Q: What is the target, and where does the binder sit?

A: It is a TfoX/Sxy family protein from an Alphaproteobacteria bacterium, possibly a single domain of it. The site spans strands, loops and parts of helices, mixing hydrophobic side chains with charged ones.

Q: Here is the target sequence: MPVSADFRDHLLDQLEPLGPVSARRMFGGAGLYYGSVMFALLINDVMYLKTNEASQDNFEAAGTEPFSYQRGDKQQALKTLWRVPDEVMDDSDDLLSWSRTAVDAALAASRAKSKSSKKKS

And the starting binder, a nanobody: EVQLVESGGGTVQPGGSLRLSCEVSGTISDILESGWDRQAPGKQRELVATILDNGSTEYADSVKGRFAISRDKDKNTVYLEMNNLKPEDTAVYYCDVFAVGSDSGSLRLSWGQGTQVTVSS

Modelled complex:
Amino acid sequence: MPVSADFRDHLLDQLEPLGPVSARRMFGGAGLYYGSVMFALLINDVMYLKTNEASQDNFEAAGTEPFSYQRGDKQQALKTLWRVPDEVMDDSDDLLSWSRTAVDAALAASRAKSKSSKKKS
Amino acid sequence: EVQLVESGGGTVQPGGSLRLSCEVSGTISDILESGWDRQAPGKQRELVATILDNGSTEYADSVKGRFAISRDKDKNTVYLEMNNLKPEDTAVYYCDVFAVGSDSGSLRLSWGQGTQVTVSS
């Protein structure tokens, strides 16, 4: 699914205050990066933001959904990457705020060692 | 492109333990989700465990409490620790990643060739 240049470029302009934000075109979409760390995914002109535990509550309250992909015969939800609500997309201050939180979540995930041994289900 | 090589399979008695490893290499930029699937003879491939880039894990009900997935980001390796193994765990185990490929920028799910686990008395 392609992403339009207008959508991508508009978001880059809106997010300039975050700092070193860039877009990397992908077949099927684009990724938005803070430095070398991806914090957003653009698919079919829909924006998904990286989340942490606290920020996921905001997406759930707004009634959005996580990005999902086909895995075998099932849809697999990617629960660290959620669709941005239309209300947030329409408000530059909110978009910047939610995106700043996504950058923080992505940086934290990038720095953390994966320690599933501490999470017993 | 993306290469996944599983190891650590073998034959064990019921109640035994094994640790599977999956080394991930090639042209990848961002791994969003890693996991393990398995396929027993005559059965469909089923999801066993997944781990997200923030360390969150999910397990199939049939393995919950017995298996543990983990990831070493420095080694680009995904592990599956399997304890209290049962005959019904006999299968070929495949590791997988859902990732952005750096060579084409495509977002895709990739699998390895698999490693055999056999649980028999």
């Amino acid at each position: 699914m392609p992403v339009s240049a207008d959508f991508r470029d508009h978001l880059l302009d809106q997010l300039e205050p975050l700092g070193p934000v860039s877009a990397r075109r992908m077949f099927g979409g684009a990724g938005l990066y803070y430095g070398s760390v991806m914090f957003a995914l653009l698919i079919n002109d829909v924006m998904y933001l990286k989340t942490n535990e606290a920020s996921q509550d905001n997406f759930e309250a707004a009634g959005t959904e996580p990005f999902s992909y086909q895995r075998g015969d099932k849809q697999q939800a990617l629960k660290t990457l959620w669709r941005v609500p239309d209300e947030v997309m329409d408000d530059s201050d909110d978009l910047l705020s939610w995106s700043r939180t996504a950058v923080d979540a992505a940086l934290a995930a990038s720095r953390a060692k994966s320690k599933s041994s501490k999470k017993k289900s | 492109e993306v290469q996944l090589v599983e190891s650590g399979g073998g034959t064990v008695q019921p109640g035994g333990s094994l640790r599977l490893s999956c080394e991930v290499s090639g042209t990848i930029s961002d791994i969003l989700e890693s996991g393990w699937d398995r396929q027993a003879p005559g059965k469909q491939r089923e999801l066993v465990a997944t781990i997200l880039d923030n360390g969150s894990t999910e397990y199939a009900d049939s393995v919950k409490g017995r298996f543990a997935i983990s990831r070493d980001k420095d080694k680009n390796t995904v592990y599956l620790e399997m304890n209290n193994l049962k005959p019904e765990d006999t299968a070929v185990y495949y590791c997988d990643v859902f990732a952005v490929g750096s060579d084409s920028g495509s977002l895709r799910l990739s699998w390895g060739q698999g490693t055999q686990v056999t649980v028999s008395s």

How should I read the results?

A: All structures and binding outcomes here are computed, not measured. Residues are numbered sequentially along each chain, not by an antibody scheme. Each trial makes one or more swaps in the template, meaning the best design so far.

Q: The first trial is G101A in CDR3, where the glycine has no steady target contact. How does it fare against the starting design?

A: It is predicted to fare better, and becomes the template. The alanine makes no steady contact either, and binder L107 loses its contact with target F67. Contacts don't explain the gain; alanine may restrain the loop.

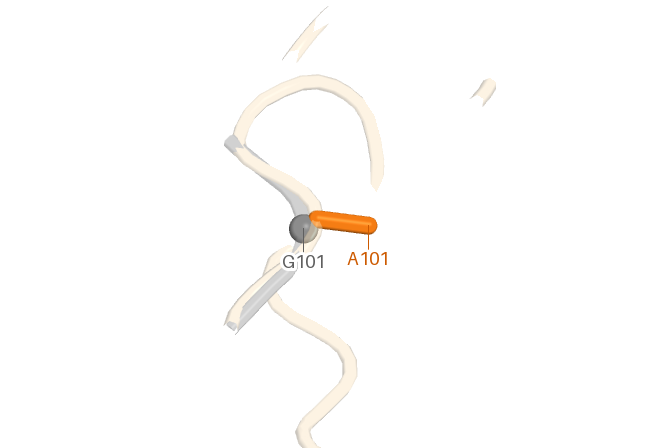
G101A, with no target residue near enough to draw; close-ups show old side chains in gray, new ones in orange and target residues in blue. These views use one predicted model apiece and draw its polar contacts as dashes; the discussion ignores those that don't recur across predictions.

Q: In CDR3, V100 rests on target M26, and L109 on target Y69 and R71. What does V100R/L109A do to binding?

A: It greatly weakens predicted binding, and no reliable pose emerges. Putting a charge beside methionine and shortening the leucine could each spoil hydrophobic packing, but their effects can't be separated.

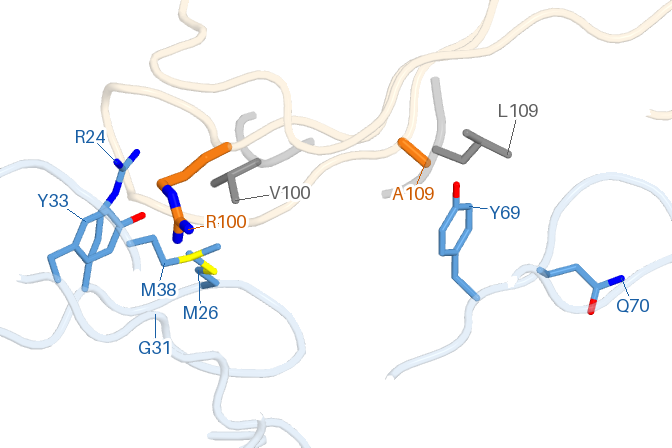
V100R/L109A overlaid on the template's pose, with target M26, Y33, M38 and Y69.

Q: S56 in CDR2 has no steady partner. Does the nanobody bind better with S56R?

A: Yes, the prediction is better, and the swap is kept. The arginine hydrogen-bonds to target Q56, while binder D30 stops packing against target Y33. The longer reach probably outweighs the cost of approaching target K79, another positive charge.

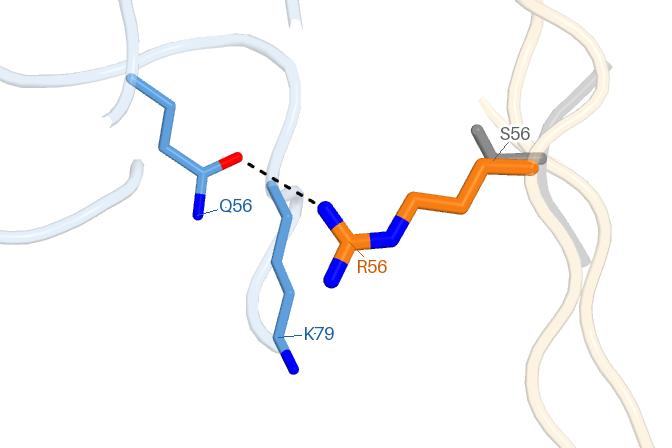
S56R, with target Q56 and K79.

Q: In CDR3, V100 touches target M26, and S106 just grazes target F27. How does V100I/S106T compare with the template?

A: It fares better in the prediction, and both swaps carry forward. Each position keeps its partner. Binder D30 regains its packing against target Y33, and binder L107 gains target M26 while losing target L41. Slightly bulkier side chains may settle the loop, though neither swap can be credited alone.

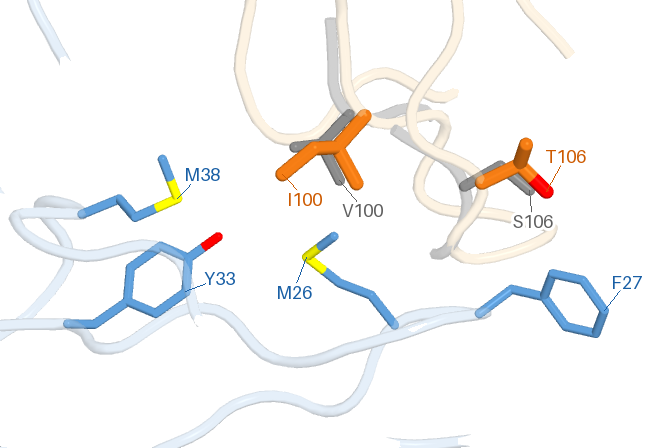
V100I/S106T, with target M26, F27, Y33 and M38.

Q: F98 in CDR3 lies against target F67, Y69 and L78. What does F98L do?

A: It weakens modelled binding, so F98 stays. The leucine reaches only target Y69, and binder E33 loses its hydrogen bond to target Q76. Leucine is hydrophobic too, but apparently can't span this patch as the ring does.

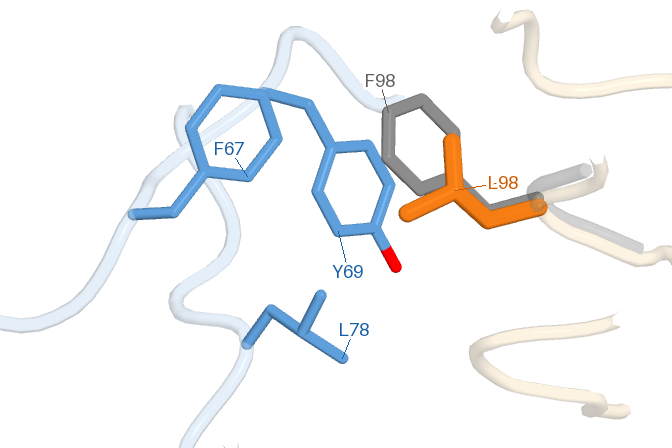
F98L, with target F67, Y69 and L78.

Q: In CDR3, A101 has no steady contact, while G105 forms a backbone-to-backbone hydrogen bond with target F27. Is binding better with A101G/G105D?

A: No, it is predicted to be far worse, with no dependable pose. A101G undoes an earlier gain, and aspartate at 105 may disturb a backbone pairing that suits glycine. The trial doesn't isolate either effect.

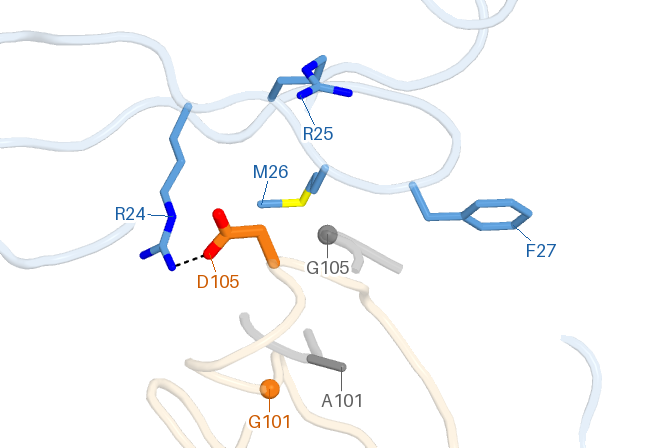
A101G/G105D, with target R24, R25, M26 and F27.

Q: L52 in CDR2 touches target T80, and L107 in CDR3 sits against target M26 and F67. How does L52R/L107H fare?

A: Far worse in the prediction, which can't place the binder with confidence. Both swaps put polar groups where leucines pack, so either could be responsible.

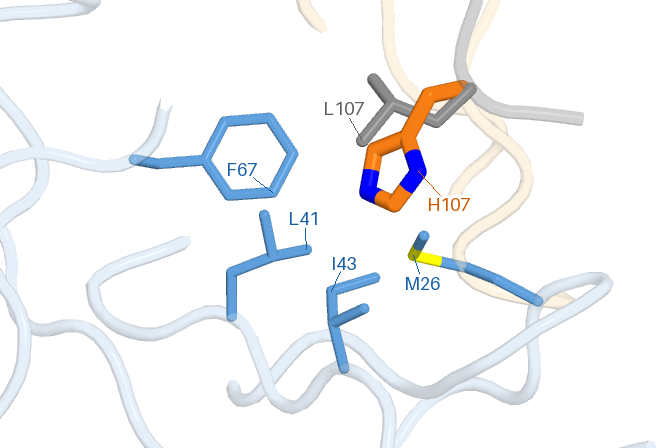
L107H overlaid on the template's pose, with target M26, L41, I43 and F67.

Q: E33 in CDR1 hydrogen-bonds to target Y69 and Q76 and touches target L78, while binder F98 covers target F67, Y69 and L78. What does E33Q/F98L do?

A: It sharply weakens computed binding. The glutamine keeps target Y69 and L78 but not Q76, and the leucine keeps only target Y69. F98L alone costs less, which suggests that glutamate matters at 33. The lost hydrogen bond can't explain the difference, since F98L alone loses it too.

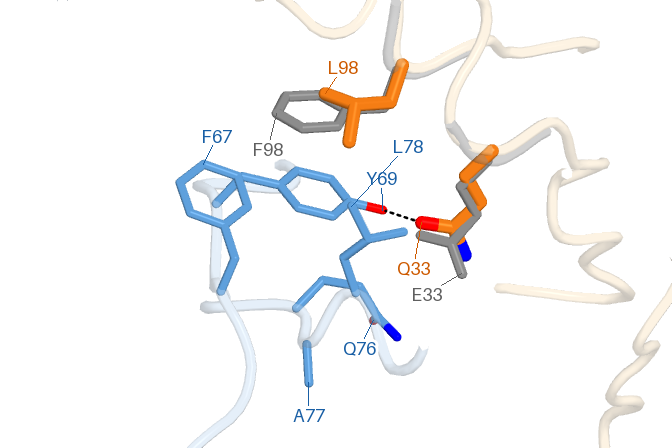
E33Q/F98L, with target F67, Y69, Q76 and L78.

Q: In CDR3, L107 meets target M26 and F67, and L109 meets target Y69 and R71. Does L107F/L109F bind better?

A: No, its predicted binding is far worse. The rings keep those partners, and binder F107 adds target L41 and I43. Binder I100 gains target M38 and binder W111 gains target G72, while binder D30 stops packing against target Y33. These contacts don't explain the drop; the rings may fit only with strain.

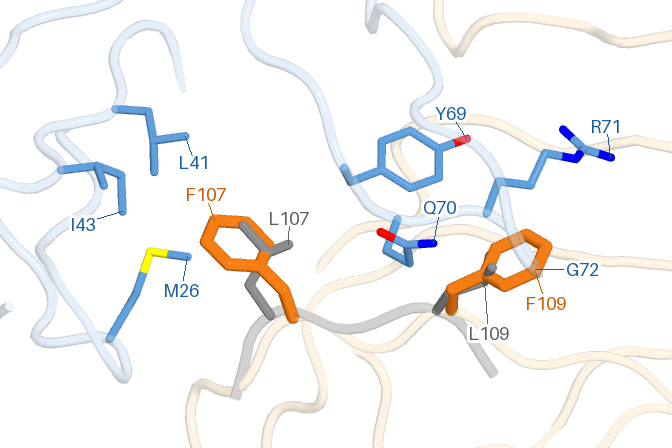
L107F/L109F, with target M26, L41, I43, Y69 and R71.

Q: I100 in CDR3 leans on target M26. How does I100D compare with the template?

A: It is predicted to fare far worse, and has no trustworthy pose. Valine and isoleucine both pack here, whereas aspartate would probably give up water without gaining a suitable partner.

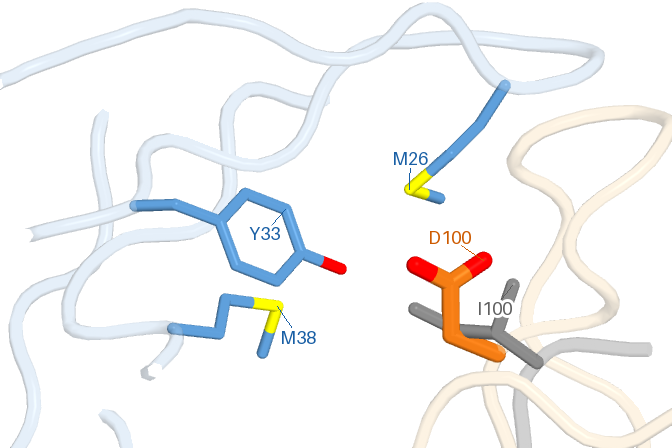
I100D overlaid on the template's pose, with target M26, Y33 and M38.

Q: What does F98V do, replacing the CDR3 ring that contacts target F67, Y69 and L78?

A: It greatly weakens expected binding, leaving the pose uncertain. Valine is shorter than leucine and presumably covers even less of the patch.

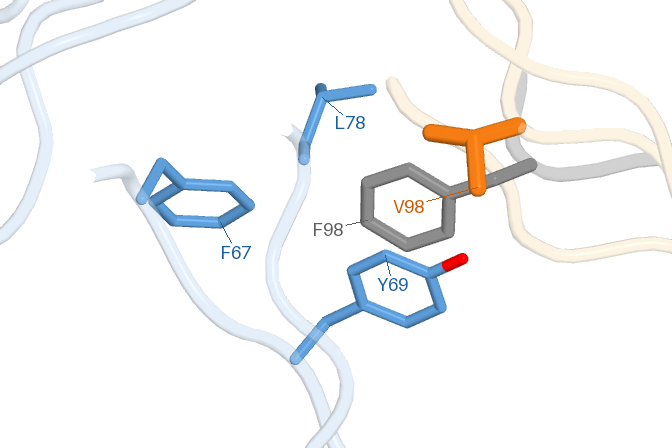
F98V, with target F67, Y69 and L78.

Q: D53 in CDR2 forms a salt bridge with target K50. Is binding better with D53K?

A: No, it is computed to be far worse, with no convincing placement. Reversing the charge likely turns attraction to that lysine into repulsion.

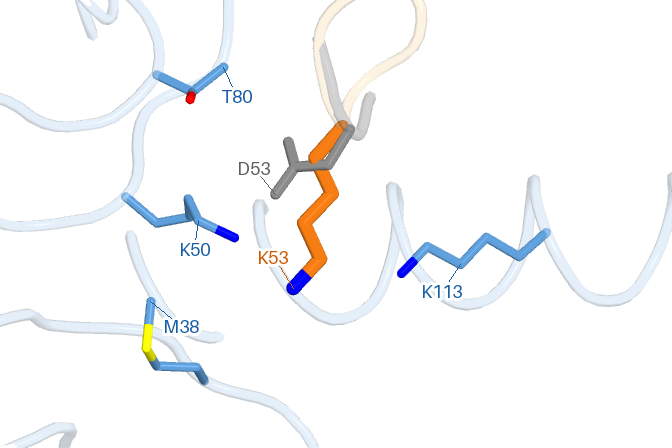
D53K overlaid on the template's pose, with target M38, K50, T80 and K113.

Q: G35 in CDR1 only brushes target R71. How does G35S fare?

A: Far worse, by prediction. The serine finds no steady contact, the binder shifts, and binder E33 loses its hydrogen bond to target Q76. There may be no room here for even a small side chain.

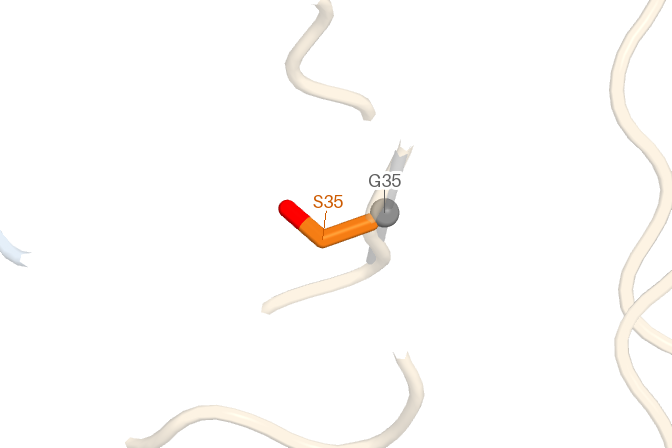
G35S, with the template overlaid on the variant's pose and no target residue near enough to draw.

Q: Back in CDR2, what does D53Y do, replacing the aspartate paired with target K50?

A: It severely weakens predicted binding, and no clear pose results. Neutral tyrosine fails as lysine does, so losing the salt bridge is a plausible shared cause, though both replacements are also bulkier.

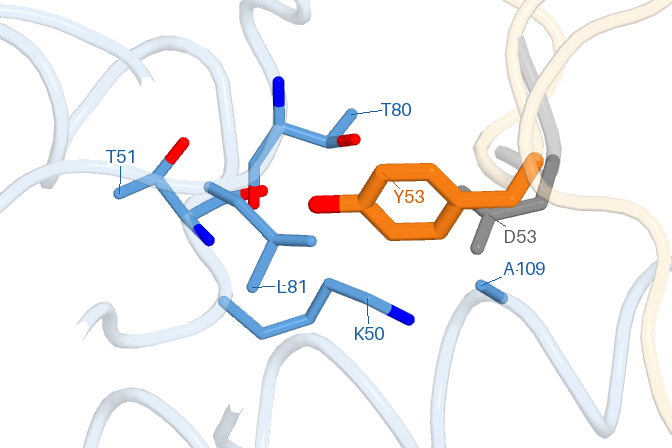
D53Y overlaid on the template's pose, with target K50, T51, T80 and L81.

Q: F98G removes the CDR3 side chain lying on target F67, Y69 and L78. Does that bind better?

A: No, modelled binding is far worse, with no reliable pose. Glycine probably leaves the patch uncovered, in line with the losses for leucine and valine, and may also loosen the backbone.

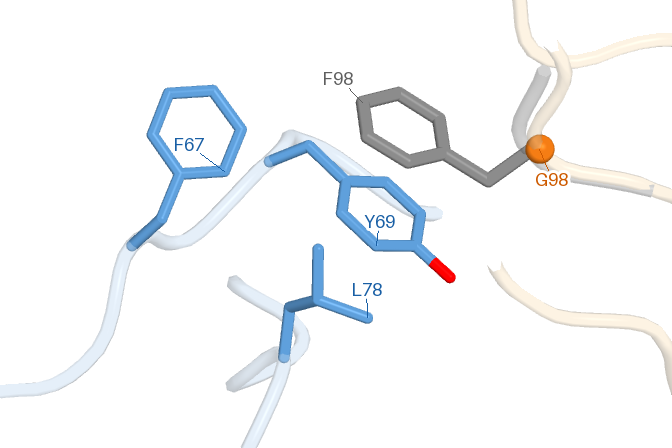
F98G overlaid on the template's pose, with target F67, Y69 and L78.

Q: How does L107R fare, changing the CDR3 leucine that touches target M26 and F67?

A: It is predicted to fare far worse, and its placement is unresolved. A long, charged side chain likely suits these nonpolar neighbors poorly.

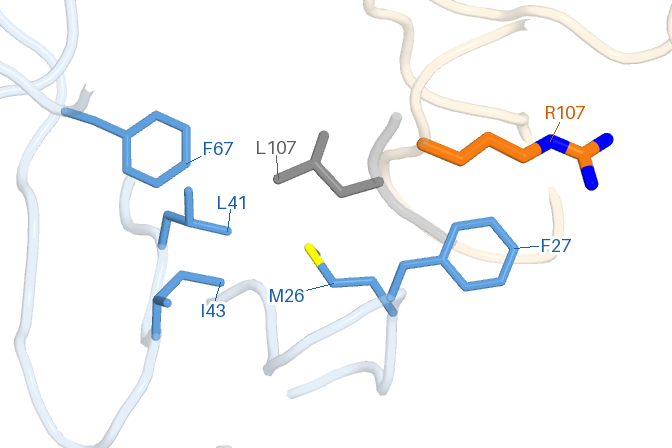
L107R, with target M26, F27, L41, I43 and F67.

Q: What does L107A do at that same contact with target M26 and F67?

A: It greatly weakens computed binding. The alanine has no steady contact, although binder I100 gains target M38. Together with the other swaps at 107, this suggests a need for a nonpolar side chain of about leucine's size.

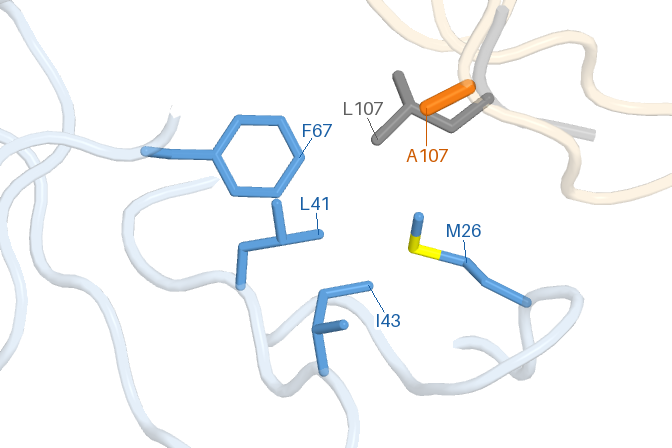
L107A, with target M26, L41, I43 and F67.

Q: Which design is best overall?

A: The one carrying S56R/V100I/G101A/S106T. It is predicted to bind far better than the start, with moderate confidence in its interface. In this complex, binder R56 also forms a salt bridge with target E53.

Its sequence is: EVQLVESGGGTVQPGGSLRLSCEVSGTISDILESGWDRQAPGKQRELVATILDNGRTEYADSVKGRFAISRDKDKNTVYLEMNNLKPEDTAVYYCDVFAIASDSGTLRLSWGQGTQVTVSS

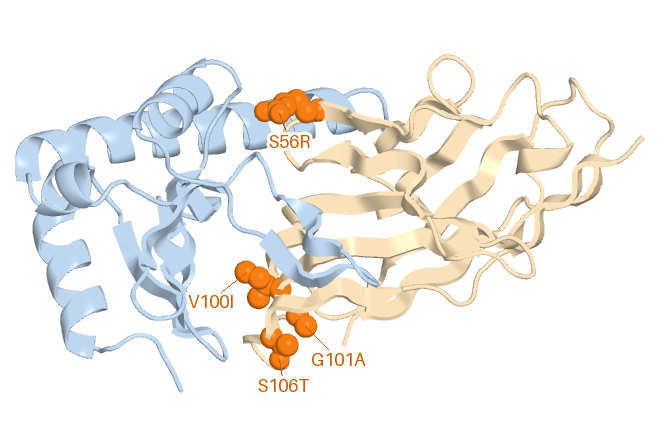
The whole final complex, with the target in pale blue, the binder in pale orange and the side chains of S56R/V100I/G101A/S106T as orange spheres.

Q: What does this target want from a binder?

A: The predictions favor a closely fitted, hydrophobic CDR3. That means phenylalanine at 98 over target F67, Y69 and L78, a branched nonpolar residue at 100 against target M26, and leucine at 107 against target M26 and F67. Binder L109 covers target Y69 and R71, and binder L52 covers target T80, though neither is swapped alone.

Around that core, they favor complementary polar groups: aspartate at binder 53 for target K50, arginine at binder 56 for target E53 and Q56, and glutamate at binder 33 for target Y69 and Q76. Salt bridges also join binder D37 and D96 to target R71, and binder E58 to target K79, but no trial tests them. Among the binder's small residues, they favor glycine at 35, alanine at 101 and probably glycine at 105, whose backbone pairs with target F27.

They disfavor shrinking binder 98 or 107, putting charge at 100 or 107, replacing the acid at 53, and enlarging 107 and 109 together, which adds contacts yet lowers predicted binding.